User: A tyrosine sits on a helix of my target, an HMG box domain-containing protein from Gigasporaceae, with an aspartate beside it and a glutamate a turn away. How does my nanobody meet this site?

Target: MDMNTKREVDNFVSHLENPVIFPGIFQLDINSYIRPLQHKINIKQTNRKQFTAYDLLKKRVTEEGRIINVTNGYVISQSTNKIWQNMSFDQKNVFVDYAREIRSSIRN

Starting nanobody: QLQLVESGGGLVQAGGSMRLSCAASGTIFPPYMGWHRQAPGKQRELVAKIFLESPDYDDSVKGRFTISRDNTKNTVYLQMNSLKVEDTAVYYCAARDPVTGRWVYWGQGTQVTVSS

Modelled complex:
Amino acid sequence: MDMNTKREVDNFVSHLENPVIFPGIFQLDINSYIRPLQHKINIKQTNRKQFTAYDLLKKRVTEEGRIINVTNGYVISQSTNKIWQNMSFDQKNVFVDYAREIRSSIRN
Amino acid sequence: QLQLVESGGGLVQAGGSMRLSCAASGTIFPPYMGWHRQAPGKQRELVAKIFLESPDYDDSVKGRFTISRDNTKNTVYLQMNSLKVEDTAVYYCAARDPVTGRWVYWGQGTQVTVSS
């Protein structure tokens, strides 16, 4: 990993962990995930069990990246990893609970 | 940044019913909301919590109390049926801080008194 990419990951993680930004990462409108996921299941591009709490965090990190023009897939993935590893069990459970609610709202 | 205001408390006879309301105002309507209560001389205890539409209850109120959520009104309700004298307490609406995972936003409390 080159030093520019490593710096971009560190900068993005610092942005995400900013006290102004970080609380918003835990705010999901599950309706925006249910309809697209239901469609993919209907056309057999995915299944209900492949949807995880980590995937939800990654979607939120991706959305935050778009706001500040951070779109490199490696940077998104590495930043999501670092945020996830730094989260407490209670913080991770927010995403587990969201994933459970989303899965309960879709049909196989 | 988040304000919680309870209403609906008062005096009720044992066996009666009462509904508490908690209006949330702010930029975020938290996914984790709950009702706690504190009886005289006792520690505050969780009574019911709700994550989005999914409730969970303390065993002492299960089957008698119902927590529900109205996202269009940013309001959480506690329907209390078959009230007992031991349900007498100050009831507090609360919300979790998503960053710490702890109950940190609290309303002022509303008194519920159940007479025999």

Advisor: That tyrosine is target Tyr98, between Asp97 and Glu101, and binder Pro31, Phe51 and Leu52 all rest against it. The nanobody's CDR3 reaches target Phe22, Pro23, Phe26 and Gln91. Numbering is sequential along each chain and follows no antibody scheme. All structures here are computed, and each effect comes from comparing predicted interfaces, with nothing measured.

User: What does I28K do in CDR1?

Advisor: It gives a predicted loss against the starting design. Binder Ile28 lies against target Gln27, whereas the lysine mutant cannot be placed reliably on the target. A branched, nonpolar side chain may suit this spot better than a flexible, charged one.

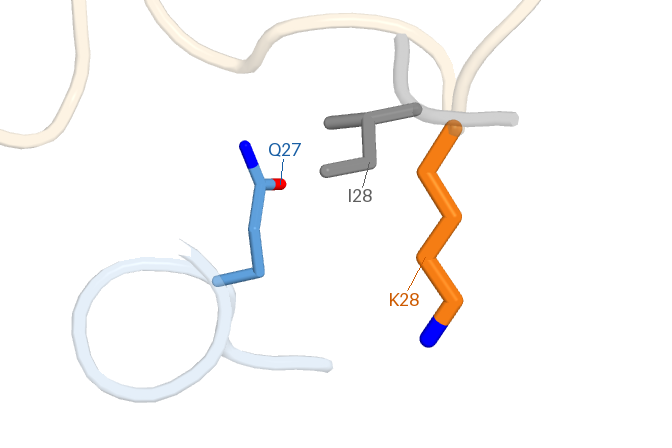
I28K beside target Gln27, with the old side chain in gray, the new one in orange and target residues in blue. In every panel, a dashed line is a polar contact in that particular model; some don't hold up in repeat predictions, and the text doesn't count them.

User: And F51D, in CDR2?

Advisor: That mutant is a far poorer predicted binder. Binder Phe51 packs against target Asp97 and Tyr98, and with aspartate no dependable binding arrangement emerges. Removing the ring and putting a negative charge near Asp97 could both contribute.

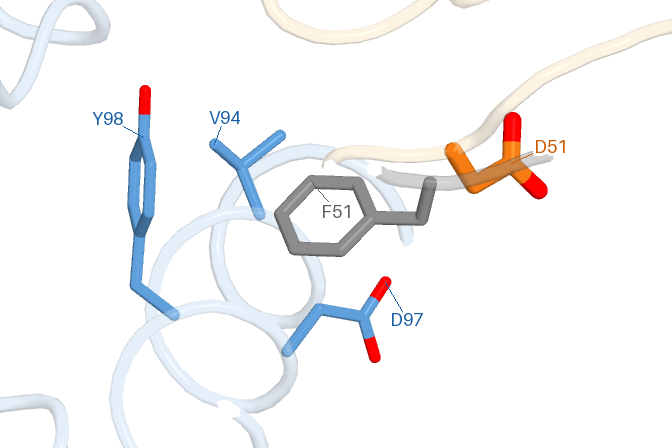
F51D with target Val94, Asp97 and Tyr98.

User: How does E53S fare?

Advisor: It brings a predicted gain and becomes the running best. Binder Glu53, in CDR2, only grazes target Glu101, while Ser53 hydrogen bonds to it through both backbone and side chain. The mutation probably relieves repulsion between neighbouring carboxylates as well as supplying a hydroxyl donor.

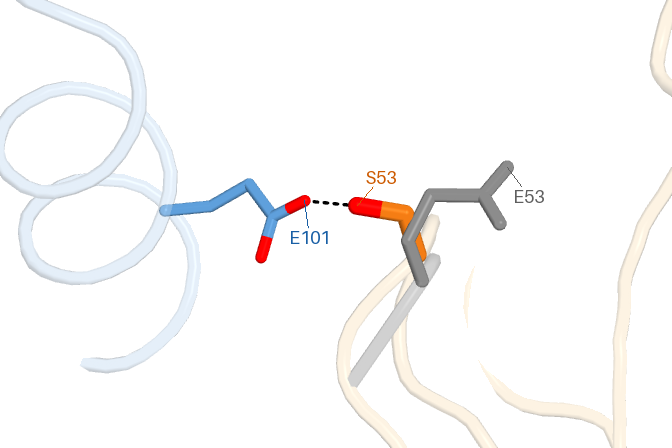
E53S next to target Glu101.

User: With Ser53 in place, what about P98K?

Advisor: The predicted loss is large. Binder Pro98 in CDR3 sits against target Phe26, and the lysine mutant has no trustworthy placement. Proline restricts the backbone and offers a nonpolar ring, so lysine may disturb the loop's shape, the contact or both.

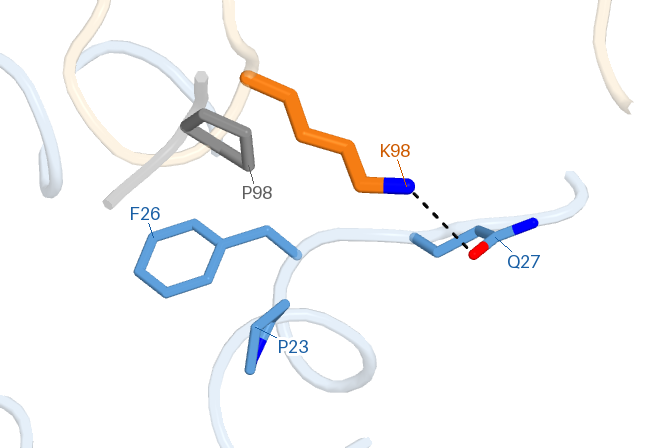
P98K with target Pro23, Phe26 and Gln27.

User: What happens with L52I?

Advisor: Predicted binding is about the same, so Leu52 stays. Either side chain at this CDR2 position contacts target Ile30, Tyr98 and Glu101. The patch seems to accept a similar nonpolar volume with different branching.

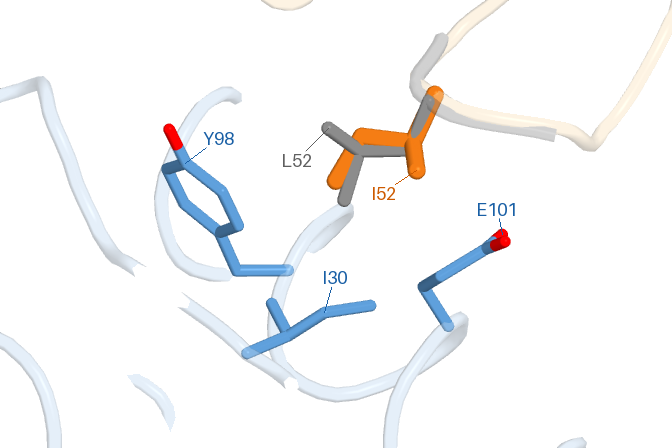
L52I among target Ile30, Tyr98 and Glu101.

User: And F51Y?

Advisor: It makes a much poorer predicted binder. The packing of binder Phe51 against target Asp97 and Tyr98 gives way to an uncertain placement, although tyrosine adds only a hydroxyl. Since aspartate also fares badly, the position appears to prefer a nonpolar ring, perhaps lacking room or a partner for a polar group.

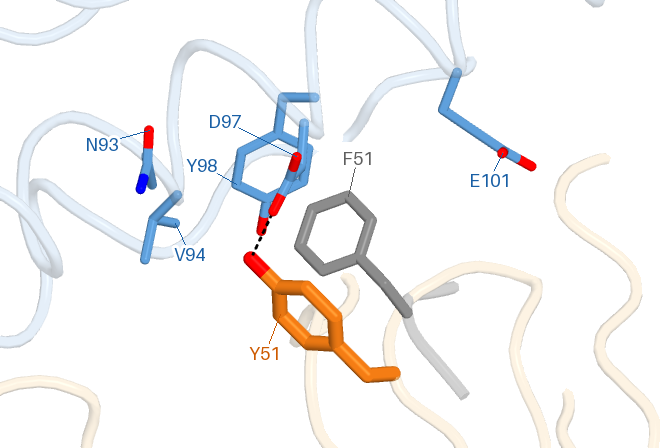
F51Y with target Asn93, Val94, Asp97, Tyr98 and Glu101.

User: What does R102K do in CDR3?

Advisor: The prediction hardly moves. Neither arginine nor lysine at binder position 102 keeps a consistent contact with the target, and both are positively charged. Arg102 remains.

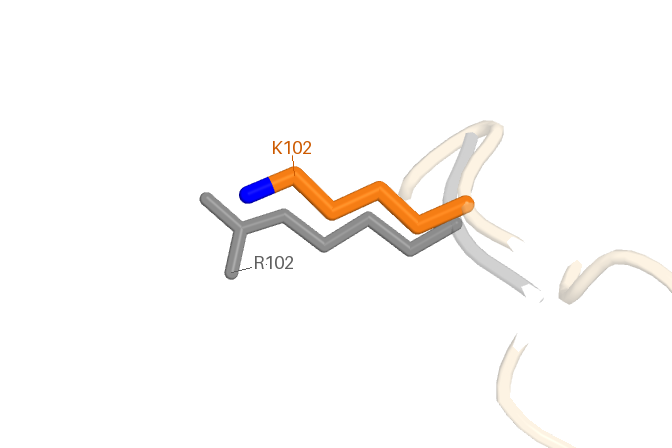
R102K, with no target residue near enough to draw.

User: What about its neighbour, with G101V?

Advisor: This is a large predicted gain, and the running best now carries E53S+G101V. Binder Gly101 scarcely reaches target Asp90, but Val101 packs against Asp90, Gln91 and Val94. Valine plausibly fills space along the helix that glycine leaves empty. Binder Pro98 loses its contact with target Phe26, a change the improved design evidently tolerates.

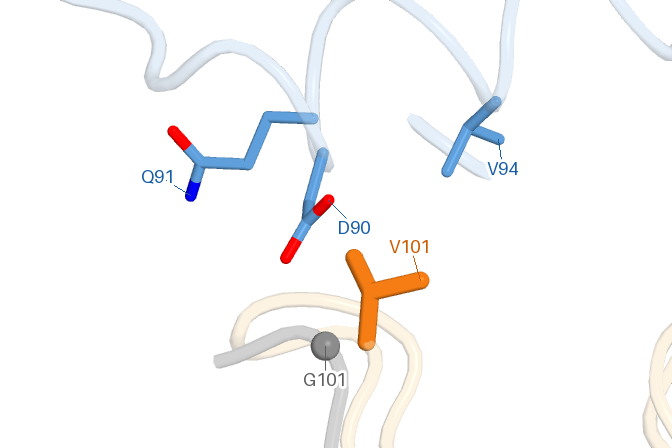
G101V with target Asp90, Gln91 and Val94.

User: How does S53H compare with that design?

Advisor: It comes out level in the prediction, and Ser53 is kept. Binder His53 retains the backbone hydrogen bond to target Glu101 but lacks serine's side-chain bond. The earlier gain may therefore owe more to the backbone bond and the removal of negative charge than to the hydroxyl.

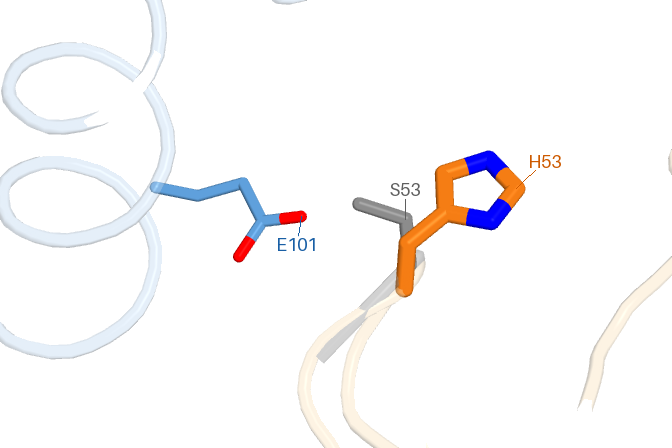
S53H beside target Glu101.

User: And S54K?

Advisor: A predicted loss follows. Binder Ser54 hydrogen bonds to target Glu101, whereas Lys54 only brushes it, and the backbone bond from binder Ser53 disappears too. Opposite charges do not guarantee a salt bridge, and lysine may be too long to preserve this close approach of CDR2.

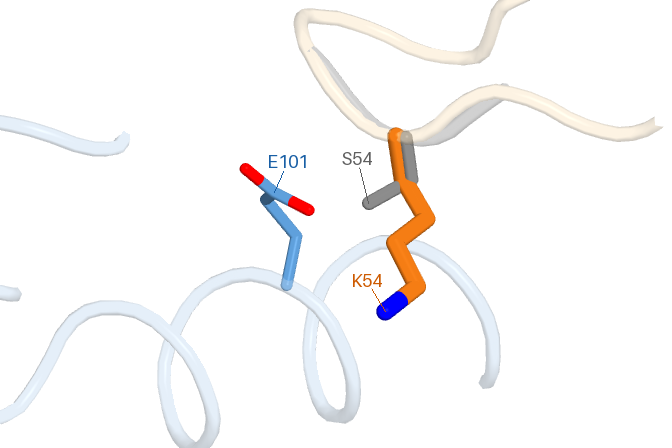
S54K beside target Glu101.

User: What does R102K do now that Val101 is next to it?

Advisor: Again there is no appreciable predicted change. Neither side chain engages the target steadily in this background, so the running best keeps Arg102.

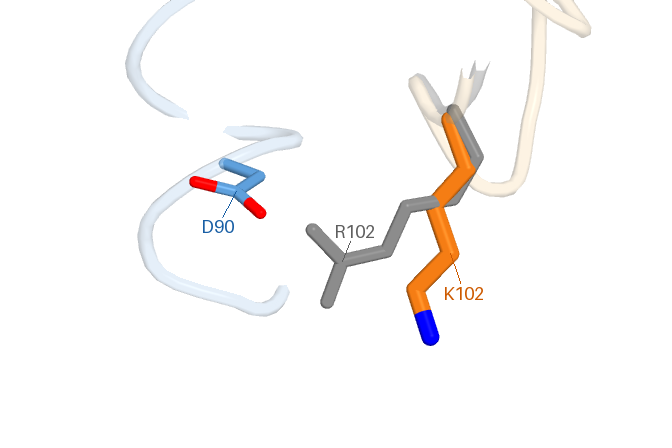
R102K with target Asp90.

User: How about F29L in CDR1?

Advisor: The mutant and the running best are comparable predicted binders. Binder position 29 has no lasting target contact as either phenylalanine or leucine, and the mutation is not carried forward.

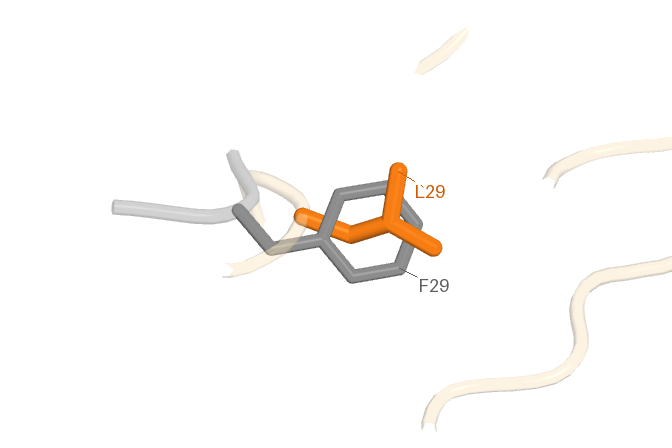
F29L, with no target residue within drawing range.

User: What comes of V101N?

Advisor: It is a poorer predicted binder. Binder Asn101 still touches target Asp90 and Val94 and adds a hydrogen bond to the backbone of Asp90. However, valine's contact with Gln91 is gone, and binder Tyr32 no longer packs against target Val94. The new bond apparently does not make up for the lost packing.

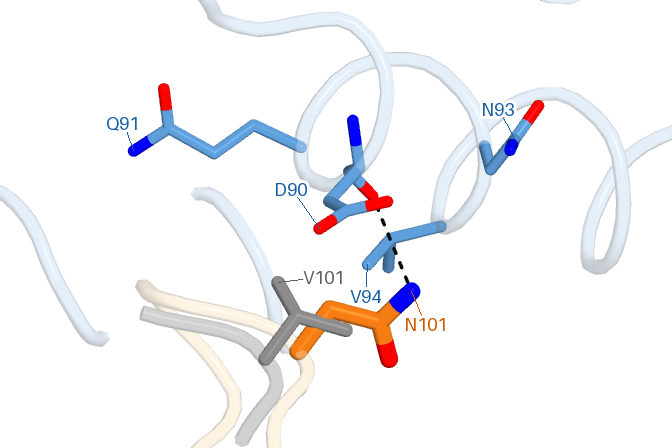
V101N with target Asp90, Gln91, Asn93 and Val94.

User: And V104A, farther along CDR3?

Advisor: Predicted binding is essentially unchanged. Neither binder Val104 nor the smaller alanine holds a contact with the target, which fits a neutral result. Valine stays.

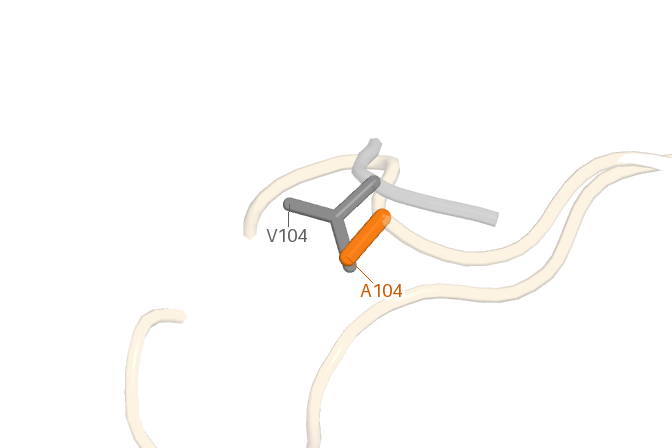
V104A, with no target residue close enough to show.

User: What is the effect of Y32G?

Advisor: A large predicted loss. Binder Tyr32 in CDR1 lies against target Val94 and Asp97 and hydrogen bonds to Asp97, while glycine makes no persistent contact. Ring and hydroxyl go together, and the loop may also loosen, so their separate contributions are unclear.

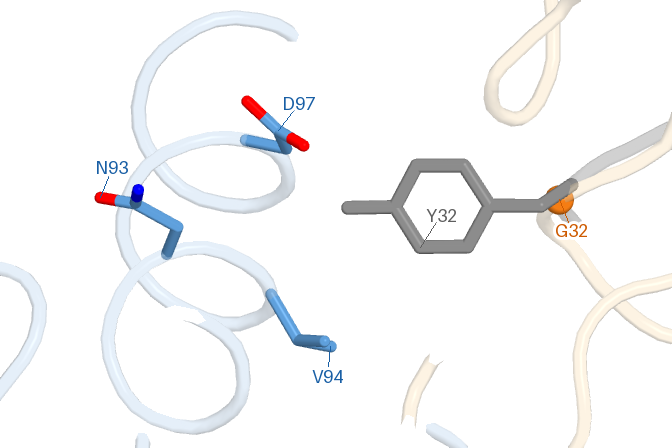
Y32G with target Asn93, Val94 and Asp97.

User: How does V99F turn out?

Advisor: Predicted binding falls sharply. Like Val99, binder Phe99 contacts target Phe22 and Pro23 and makes a backbone hydrogen bond to Gln91, and it also reaches Phe26. These contacts do not explain the loss. The bulkier ring might strain the fit of CDR3, but that is conjecture.

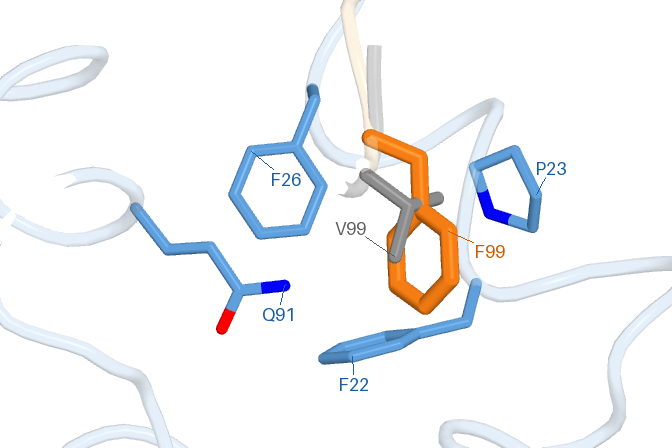
V99F with target Phe22, Pro23, Phe26 and Gln91.

User: What about V101Q?

Advisor: It gives a predicted loss. Binder Gln101 keeps valine's contacts with target Asp90 and Val94 but misses Gln91, and binder Tyr32 again loses its packing against Val94. Both amides show this pattern, suggesting that a compact nonpolar side chain fits the helix better and helps Tyr32 settle against it.

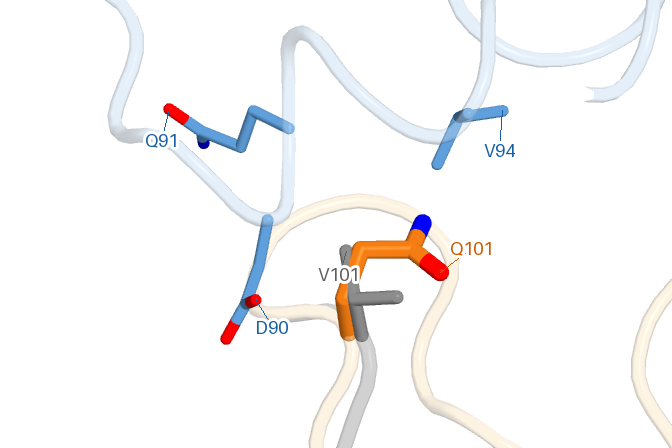
V101Q with target Asp90, Gln91 and Val94.

User: And Y32N?

Advisor: This mutant is a poorer predicted binder than the running best. Binder Asn32 maintains neither tyrosine's packing against target Val94 and Asp97 nor its hydrogen bond to Asp97. Asparagine can donate such a bond but is probably too short to reach. The loss is milder than with glycine, a difference the contacts leave unexplained.

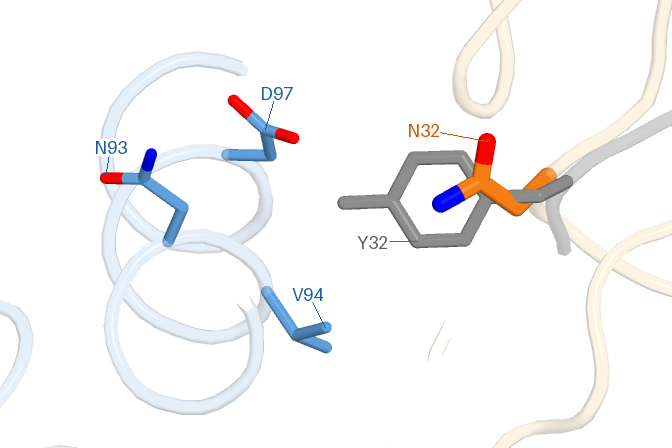
Y32N with target Asn93, Val94 and Asp97.

User: Which design is best overall?

Advisor: The design carrying E53S+G101V is a far better predicted binder than the start. Its modelled interface has moderate confidence, and whether it really binds is unknown.

Its sequence is: QLQLVESGGGLVQAGGSMRLSCAASGTIFPPYMGWHRQAPGKQRELVAKIFLSSPDYDDSVKGRFTISRDNTKNTVYLQMNSLKVEDTAVYYCAARDPVTVRWVYWGQGTQVTVSS

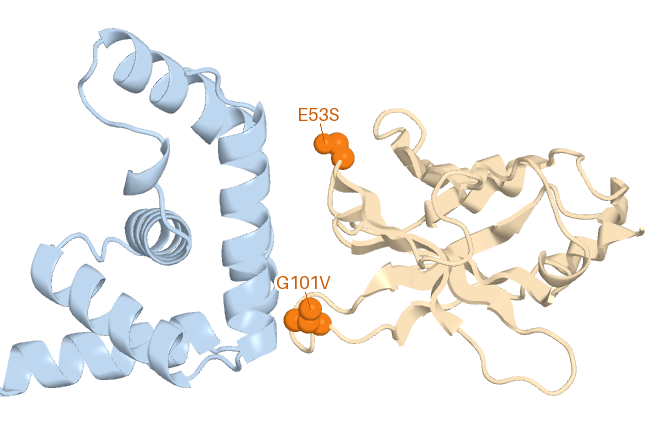
The whole final complex, with the target in pale blue, the binder in pale orange and the E53S+G101V side chains as orange spheres.

User: So what does this target want from a binder?

Advisor: The predictions favor aromatic and compact nonpolar side chains along the target helix from Asp90 to Glu101. On the binder, that means Val101 against target Asp90, Gln91 and Val94, Tyr32 covering Val94 and bonding to Asp97, and Phe51 against Asp97 and Tyr98. Leucine or isoleucine serves at binder position 52, and binder Val99 suits the patch at target Phe22 and Pro23.

Near target Glu101, they favor uncharged hydrogen bonding from CDR2, with serine or histidine at binder position 53 and serine at 54. The substitutions tried at binder positions 29, 102 and 104 make little difference.

The predictions argue against glutamate at binder position 53, lysine at 28, 54 or 98, aspartate or tyrosine at 51, and glycine or asparagine at 32. In CDR3 they prefer valine to phenylalanine at 99, and to glycine or either amide at 101, even when the alternative offers a new contact or hydrogen bond.